# Interface edits in a minibinder against potato STH-2

The target was pathogenesis-related protein STH-2 from Solanum tuberosum.

Target sequence: MGVTSYTHETTTPIAPTRLFKALVVDSDNLIPKLMPQVKNIEAEGDGSIKKMNFVEGSPIKYLKHKIHVVDDKNLVTKYSMIEGDVLGDKLESISYDLKFEAHGNGGCVCKSITEYHTKGDYVLKDEEHNEGQKQGMELFKIVEAYLLANPSVYA

Starting binder sequence: LFPLNIALFDFKRAVDRLEFVLLQLQIALAALEDIGRKNPGNERIQQEVRENRERVEEVRRELARARREAAAEEGQ

This is the structural model for those sequences.
Amino acid sequence: MGVTSYTHETTTPIAPTRLFKALVVDSDNLIPKLMPQVKNIEAEGDGSIKKMNFVEGSPIKYLKHKIHVVDDKNLVTKYSMIEGDVLGDKLESISYDLKFEAHGNGGCVCKSITEYHTKGDYVLKDEEHNEGQKQGMELFKIVEAYLLANPSVYA
Amino acid sequence: LFPLNIALFDFKRAVDRLEFVLLQLQIALAALEDIGRKNPGNERIQQEVRENRERVEEVRRELARARREAAAEEGQ
Repeated sequence: MGVTSYTHETTTPIAPTRLFKALVVDSDNLIPKLMPQVKNIEAEGDGSIKKMNFVEGSPIKYLKHKIHVVDDKNLVTKYSMIEGDVLGDKLESISYDLKFEAHGNGGCVCKSITEYHTKGDYVLKDEEHNEGQKQGMELFKIVEAYLLANPSVYA
Repeated sequence: LFPLNIALFDFKRAVDRLEFVLLQLQIALAALEDIGRKNPGNERIQQEVRENRERVEEVRRELARARREAAAEEGQ
């Protein structure tokens, strides 16, 4: 059982508060509207577990995030993937720590820490993280484009 | 909350993994192209569309190589 950690930064002309609303606060509504492979996001229990369901035919059926922190004053969120097909036999969980800060003329820098909690003797390869990061960036780019195209949304 | 690391799904074969990655990129590109068509004057959006098209083509080349390698292994 081990932990492997990576950091990443992404910049955007979108204001930090707009981006935080889109990707964190209102993401249950926004992501299924923008990403056809995501059927819906459902809250479970006391609302701290979010289940993302994928469309029929997807090799990935669902995943669950446990929400630890949503701080809309400091624009910080912490959450973990605790269940789902992605974890397979290799991973116990994946933890995410995101911070959104002002950058440039009205834009944002999103700083992330990703922690992979592996099962047994498995050691995560850099290439596996890199592929996952590329996938996350695809969602980010779609949300960014949507917000650029719709300046009044979350203004 | 958006899914990071979907590509970590444990595919047994490289071809299956690359086909999944390509499908996800094509879905993303279609969404971006729709937004881009509706916003032709937004250069940032147009740049994202172009970059996604390039990424799709890169993965298509990668998949073609993986398919050739799989075919060679079947020939023993």

All structures and binding effects described here were predicted by computation, and none was measured.

## Helix contacts and the N-terminal loop

The first variant, Ala31Tyr with Arg44Thr, was expected to reduce affinity relative to the starting parent sequence. Binder Arg44 had formed a salt bridge with target Glu144 and lain against Pro13 and Leu148, whereas the short, neutral threonine only grazed Pro13. Binder position 31 exchanged target Ile142 for Leu34, Ala145 and Tyr146, and the binder shifted. Lost charge or added bulk could have been responsible.

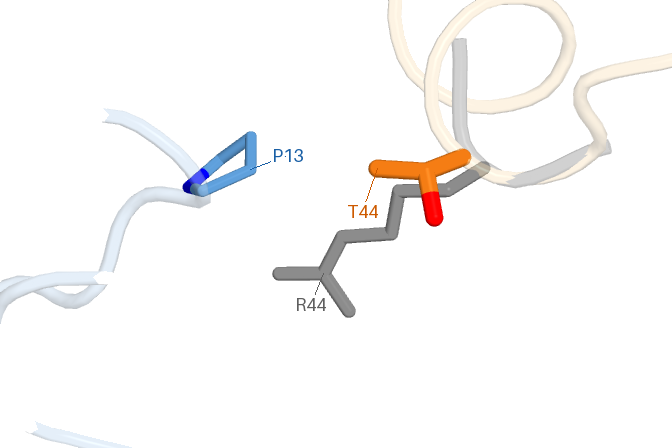
Arg44Thr near target Pro13, with the old binder laid onto the new pose, the old side chain gray, the new one orange and target residues blue. These views use one predicted model apiece and draw its polar contacts as dashes; the description keeps to bonds found in a majority of the models.

Asn39Ile with Ile45Trp was also expected to reduce affinity. Binder position 39 still touched target Ala149. Binder Ile45 had rested on target Ala145, Leu148 and Ala149, but tryptophan kept only Ala145, suggesting that its large ring fitted this patch poorly.

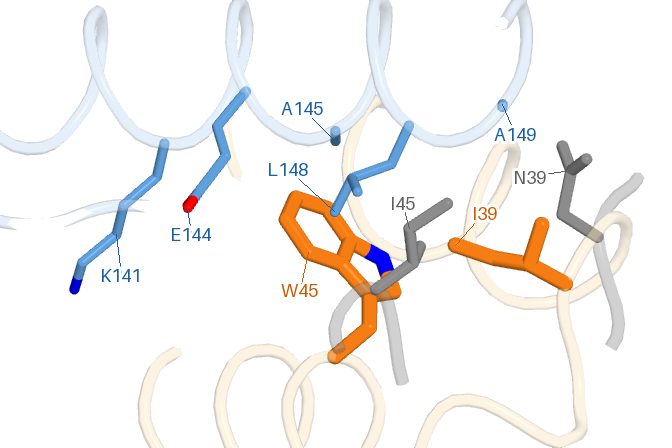
Ile45Trp and Asn39Ile beside target Ala145, Leu148 and Ala149.

Pairing Gln24Leu with Ile45Phe was expected to reduce affinity greatly. The binder could not be placed reliably, leaving no new contacts to interpret. Leucine could not have reproduced the side-chain hydrogen bond to target Gln37, and an aromatic ring may again have been awkward at binder position 45.

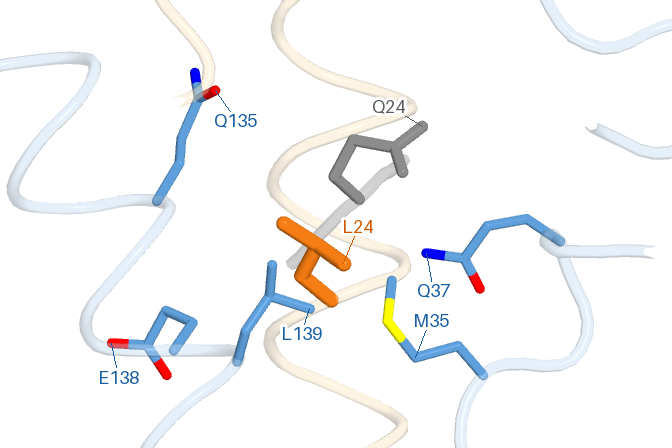
Gln24Leu with target Met35, Gln37 and Gln135.

For Leu8Met with Gln24Tyr, a reduction in affinity was expected. Methionine preserved the contacts with target Tyr116 and Glu128. Tyrosine hydrogen-bonded to target Gln37 through its backbone and also reached Met35 and Gln135, while binder Arg55 lost its salt bridge to target Glu138. These mixed changes gave no clear explanation.

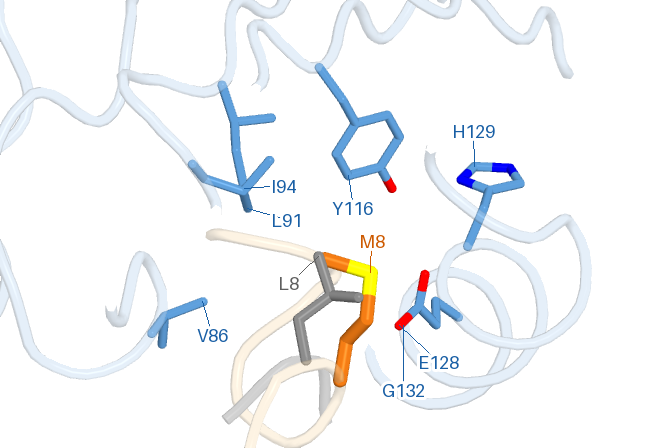
Leu8Met among target Val86, Leu91, Tyr116 and Glu128.

Asp10Gly with Phe20Tyr was expected to enhance affinity, and this variant became the parent sequence. Binder Asp10 had only skimmed target Lys90, while glycine lay loosely beside Asp85, Val86 and Gly88. Removing a negative charge near target Asp85, or freeing the loop backbone, may have helped. Binder Tyr20 kept the ring contact with target Pro59 and Ile60, and binder Phe9 gained target Leu91.

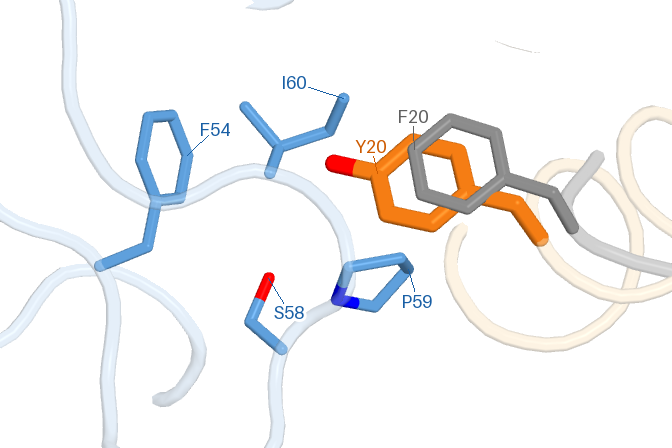
Phe20Tyr beside target Pro59 and Ile60.

## The loop-binding pocket and the target's Pro59–Ile60 loop

Together, Pro3Gln and Asn5Leu were expected to reduce affinity sharply. Binder position 3 retained target Met52 and Leu139, though without proline's rigidity. Binder Asn5 had hydrogen-bonded to target Tyr116 and touched Gly132, whereas leucine lay against Phe54 and Val86. The loop may have lost both a polar anchor and a restraint on its shape.

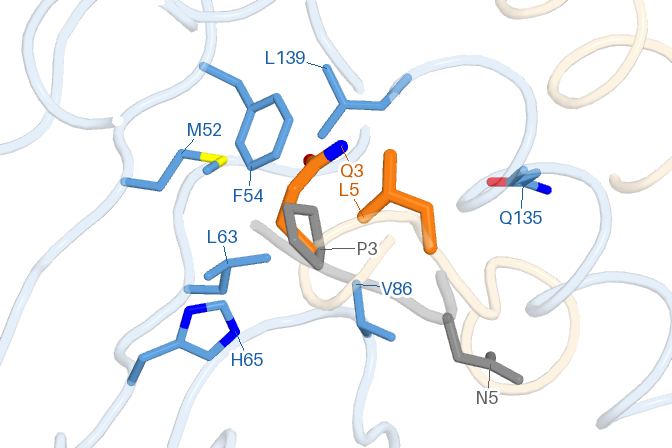
Asn5Leu and Pro3Gln with target Met52, Phe54, Val86 and Leu139, the old binder overlaid on the new pose.

The next variant carried Phe2Val and the reversion Tyr20Phe and was expected to reduce affinity. Binder Phe2 had contacted target Leu23, Gly136, Leu139 and Phe140, while the smaller valine met Tyr79 and Tyr96 instead. Binder position 20 kept its partners, so poorer filling of the hydrophobic pocket was a plausible cause, although the missing hydroxyl could have contributed.

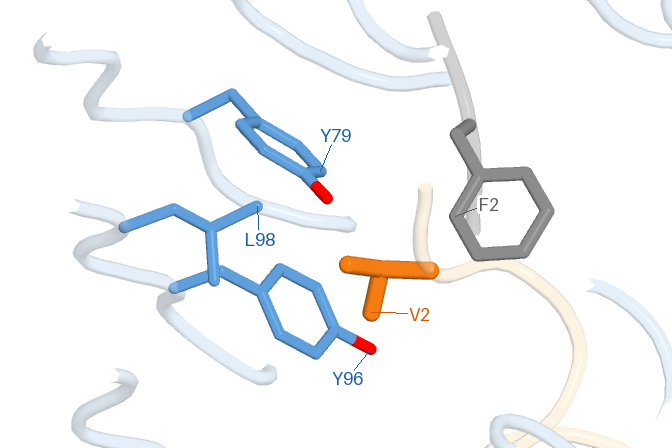
Phe2Val near target Tyr79, Tyr96 and Leu98, the old binder overlaid on the new pose.

A variant with Tyr20Met and Arg44Tyr was expected to have much lower affinity. The binder moved, and its position 20 left target Pro59 and Ile60 for Gln37. Binder Tyr44 still touched target Pro13 and Leu148 but lacked arginine's salt bridge to Glu144 and hydrogen bond to the Thr11 backbone. Either edit could have removed an anchor.

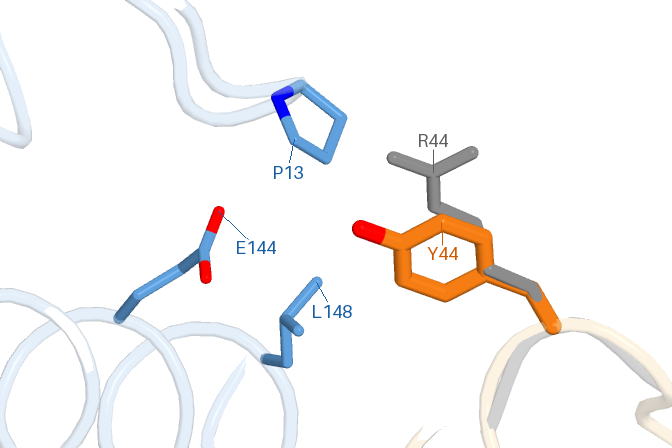
Arg44Tyr with target Pro13, Glu144 and Leu148, the old binder overlaid on the new pose.

Tyr20Leu with Asn52Tyr was likewise expected to reduce affinity severely. No dependable bound arrangement emerged, so the cause remained uncertain. The edits removed both the ring that had rested on target Pro59 and Ile60 and the small amide that had hydrogen-bonded to target Glu138.

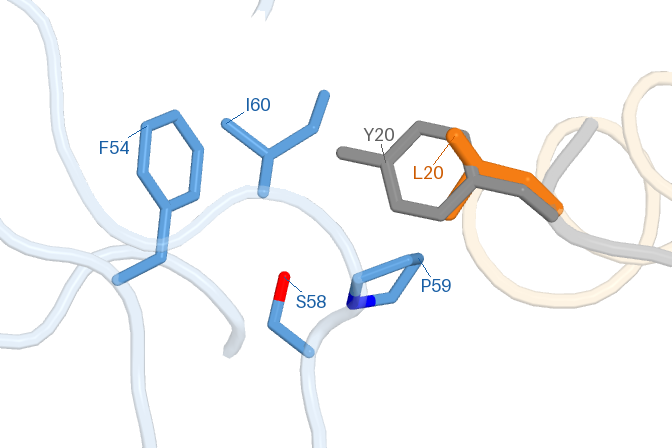
Tyr20Leu with target Phe54, Ser58, Pro59 and Ile60.

## The binder's first helix and N-terminus

Introducing Ile27Phe and Leu32Tyr was expected to reduce affinity by a wide margin. Binder position 27 stayed against target Pro36 and Gln37. Binder Leu32 had touched only target Ile142, and tyrosine added Lys141 and Ala145 along with hydrogen bonds to the target backbone. Contacts were lost elsewhere, including that of binder Val21 with target Gln135, but the contacts did not explain so large an effect.

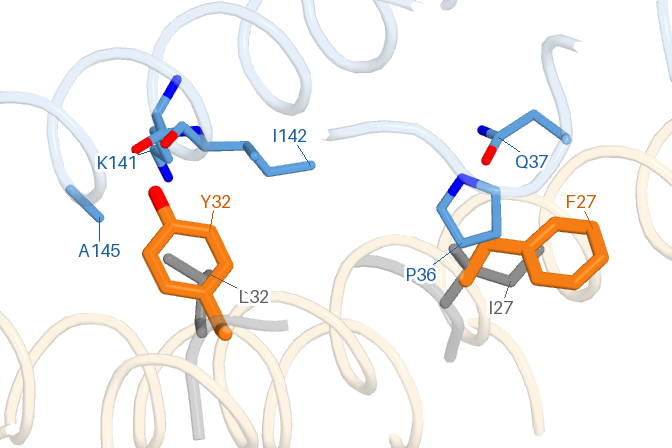
Leu32Tyr and Ile27Phe with target Pro36, Gln37, Lys141 and Ile142.

Leu1Thr with Leu25His was expected to leave affinity essentially unchanged, and the parent sequence was retained. Threonine kept leucine's contacts with target Ile67 and Tyr79, lost Val24 and hydrogen-bonded to His65. Histidine stayed against target Glu138 and added a hydrogen bond. Both sites appeared to accept polar side chains, unless opposing effects cancelled.

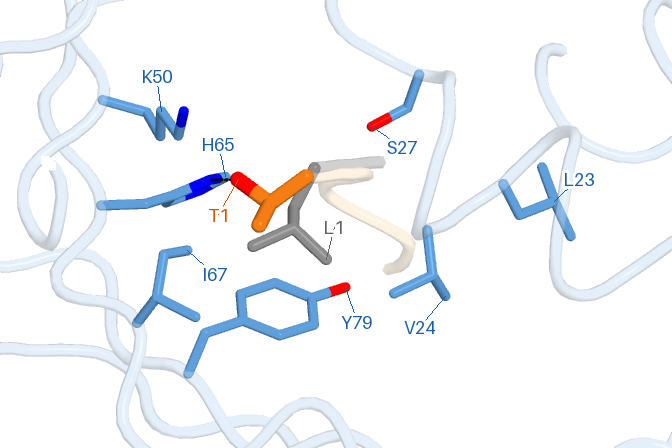
Leu1Thr among target Val24, Ser27, His65, Ile67 and Tyr79.

With Asn5Tyr and Arg17Met, affinity was expected to fall. Binder Tyr5 touched more of the target, including Val86 and Ile94, but lost asparagine's hydrogen bond to Tyr116. Binder Arg17 had formed a salt bridge with target Glu131, whereas methionine found no lasting partner. The extra packing apparently did not compensate for these polar losses.

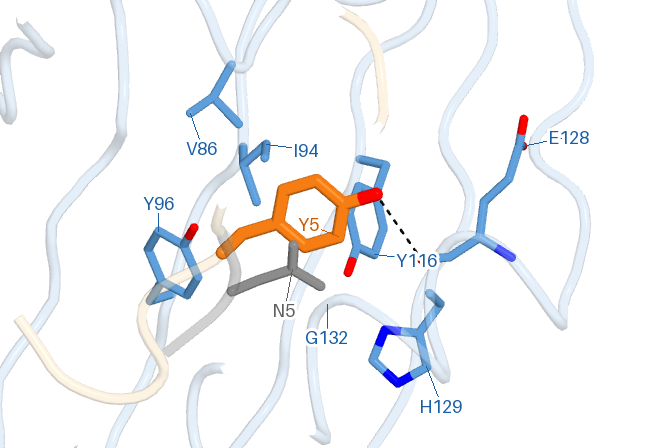
Asn5Tyr among target Val86, Ile94, Tyr96 and Tyr116.

Phe2Val, now paired with Asn42Ala, was again expected to reduce affinity. Valine touched target Ile31 and Leu139 but lacked phenylalanine's contacts with Leu23, Gly136 and Phe140. Binder position 42 gave up only a faint contact with target Leu148. Both valine variants thus suggested a preference for a large side chain at binder position 2, though neither isolated the edit.

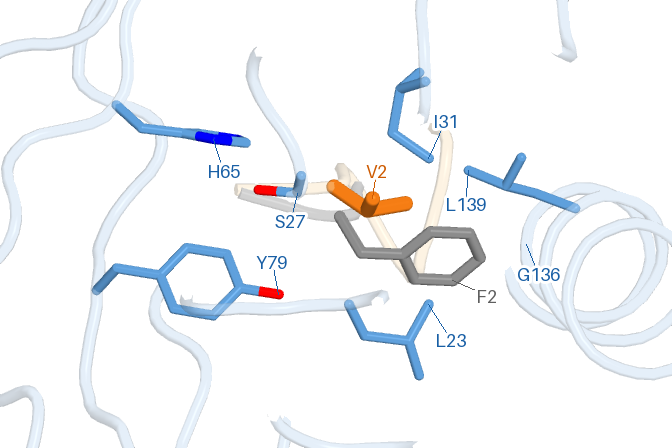
Phe2Val among target Leu23, Ile31, Tyr79 and Leu139.

## Along the target's C-terminal helix

The combination of Gln24Asn and Glu48Ser was expected to enhance affinity, and both edits were carried forward. The shorter amide preserved the hydrogen bond to target Gln37. Binder Glu48 had sat near the similarly charged target Glu144, so serine probably relieved a repulsion while keeping contact with target Lys141. That lysine also gained a salt bridge with binder Glu51.

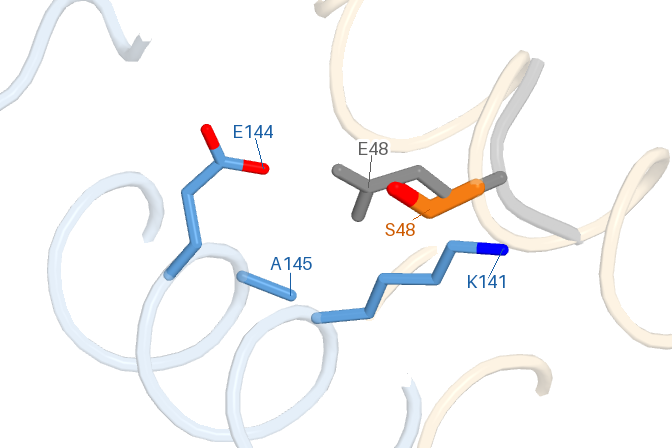
Glu48Ser beside target Lys141, Glu144 and Ala145.

Against this new parent sequence, Ile35Gly with Asn39Val was expected to reduce affinity slightly. Binder Ile35 had rested on target Ala145, whereas glycine only brushed Ala149, which binder position 39 touched both before and after. Lost hydrophobic contact and glycine's low helix propensity may explain the small cost.

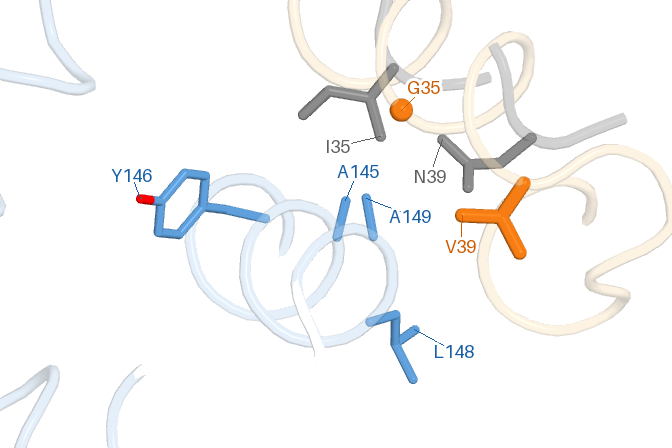
Ile35Gly and Asn39Val with target Ala145, Tyr146 and Ala149.

Leu8Thr with Leu25Asn was expected to enhance affinity slightly, and the variant was kept. In the parent sequence, binder Leu8 had made only marginal contact with target Gln135, while threonine settled against Glu128. Binder position 25 largely withdrew from target Glu138, and binder Asn5 regained a hydrogen bond to target Tyr96. Small polar residues may have suited these acidic surroundings better than leucines.

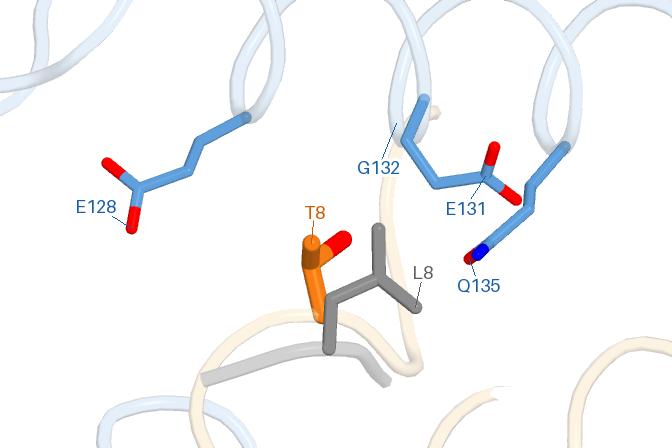
Leu8Thr near target Glu128, Glu131, Gly132 and Gln135.

## The complete interface

The best design overall carried Leu8Thr, Asp10Gly, Phe20Tyr, Gln24Asn, Leu25Asn and Glu48Ser, which together were expected to enhance affinity greatly over the start.

Final binder sequence: LFPLNIATFGFKRAVDRLEYVLLNNQIALAALEDIGRKNPGNERIQQSVRENRERVEEVRRELARARREAAAEEGQ

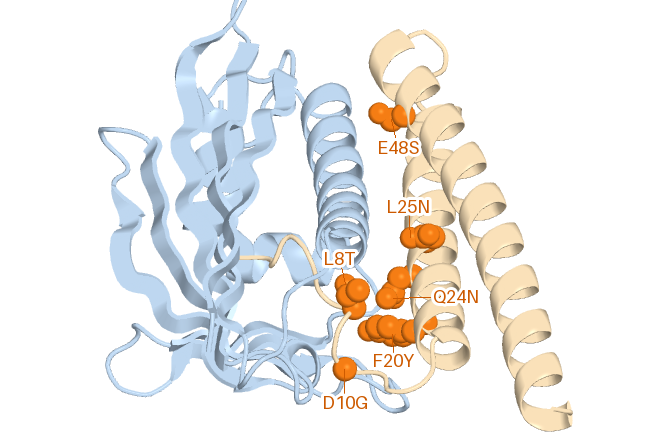
The final complex, with the target pale blue, the binder pale orange and side chains that differ from the start as orange spheres.

Because edits came in pairs, the preferences at single positions remained inferences. In the binder's N-terminal loop, the predictions favored a large hydrophobic residue at position 2, proline at 3, asparagine at 5 for hydrogen bonds to target Tyr96 and Tyr116, and glycine at 10. On the binder's helices, they favored an aromatic ring at 20 against target Pro59 and Ile60, an amide at 24 for target Gln37, arginine at 44 for target Glu144, and aliphatic side chains at 35 and 45 around target Ala145.

Small, neutral polar residues were preferred at binder positions 8, 25 and 48, each near a target glutamate. The predictions argued against placing acidic residues beside the target's own, removing the binder's salt-bridging arginines, or adding bulky aromatics to the helix faces that meet the target's C-terminal helix, even where they made extra contacts.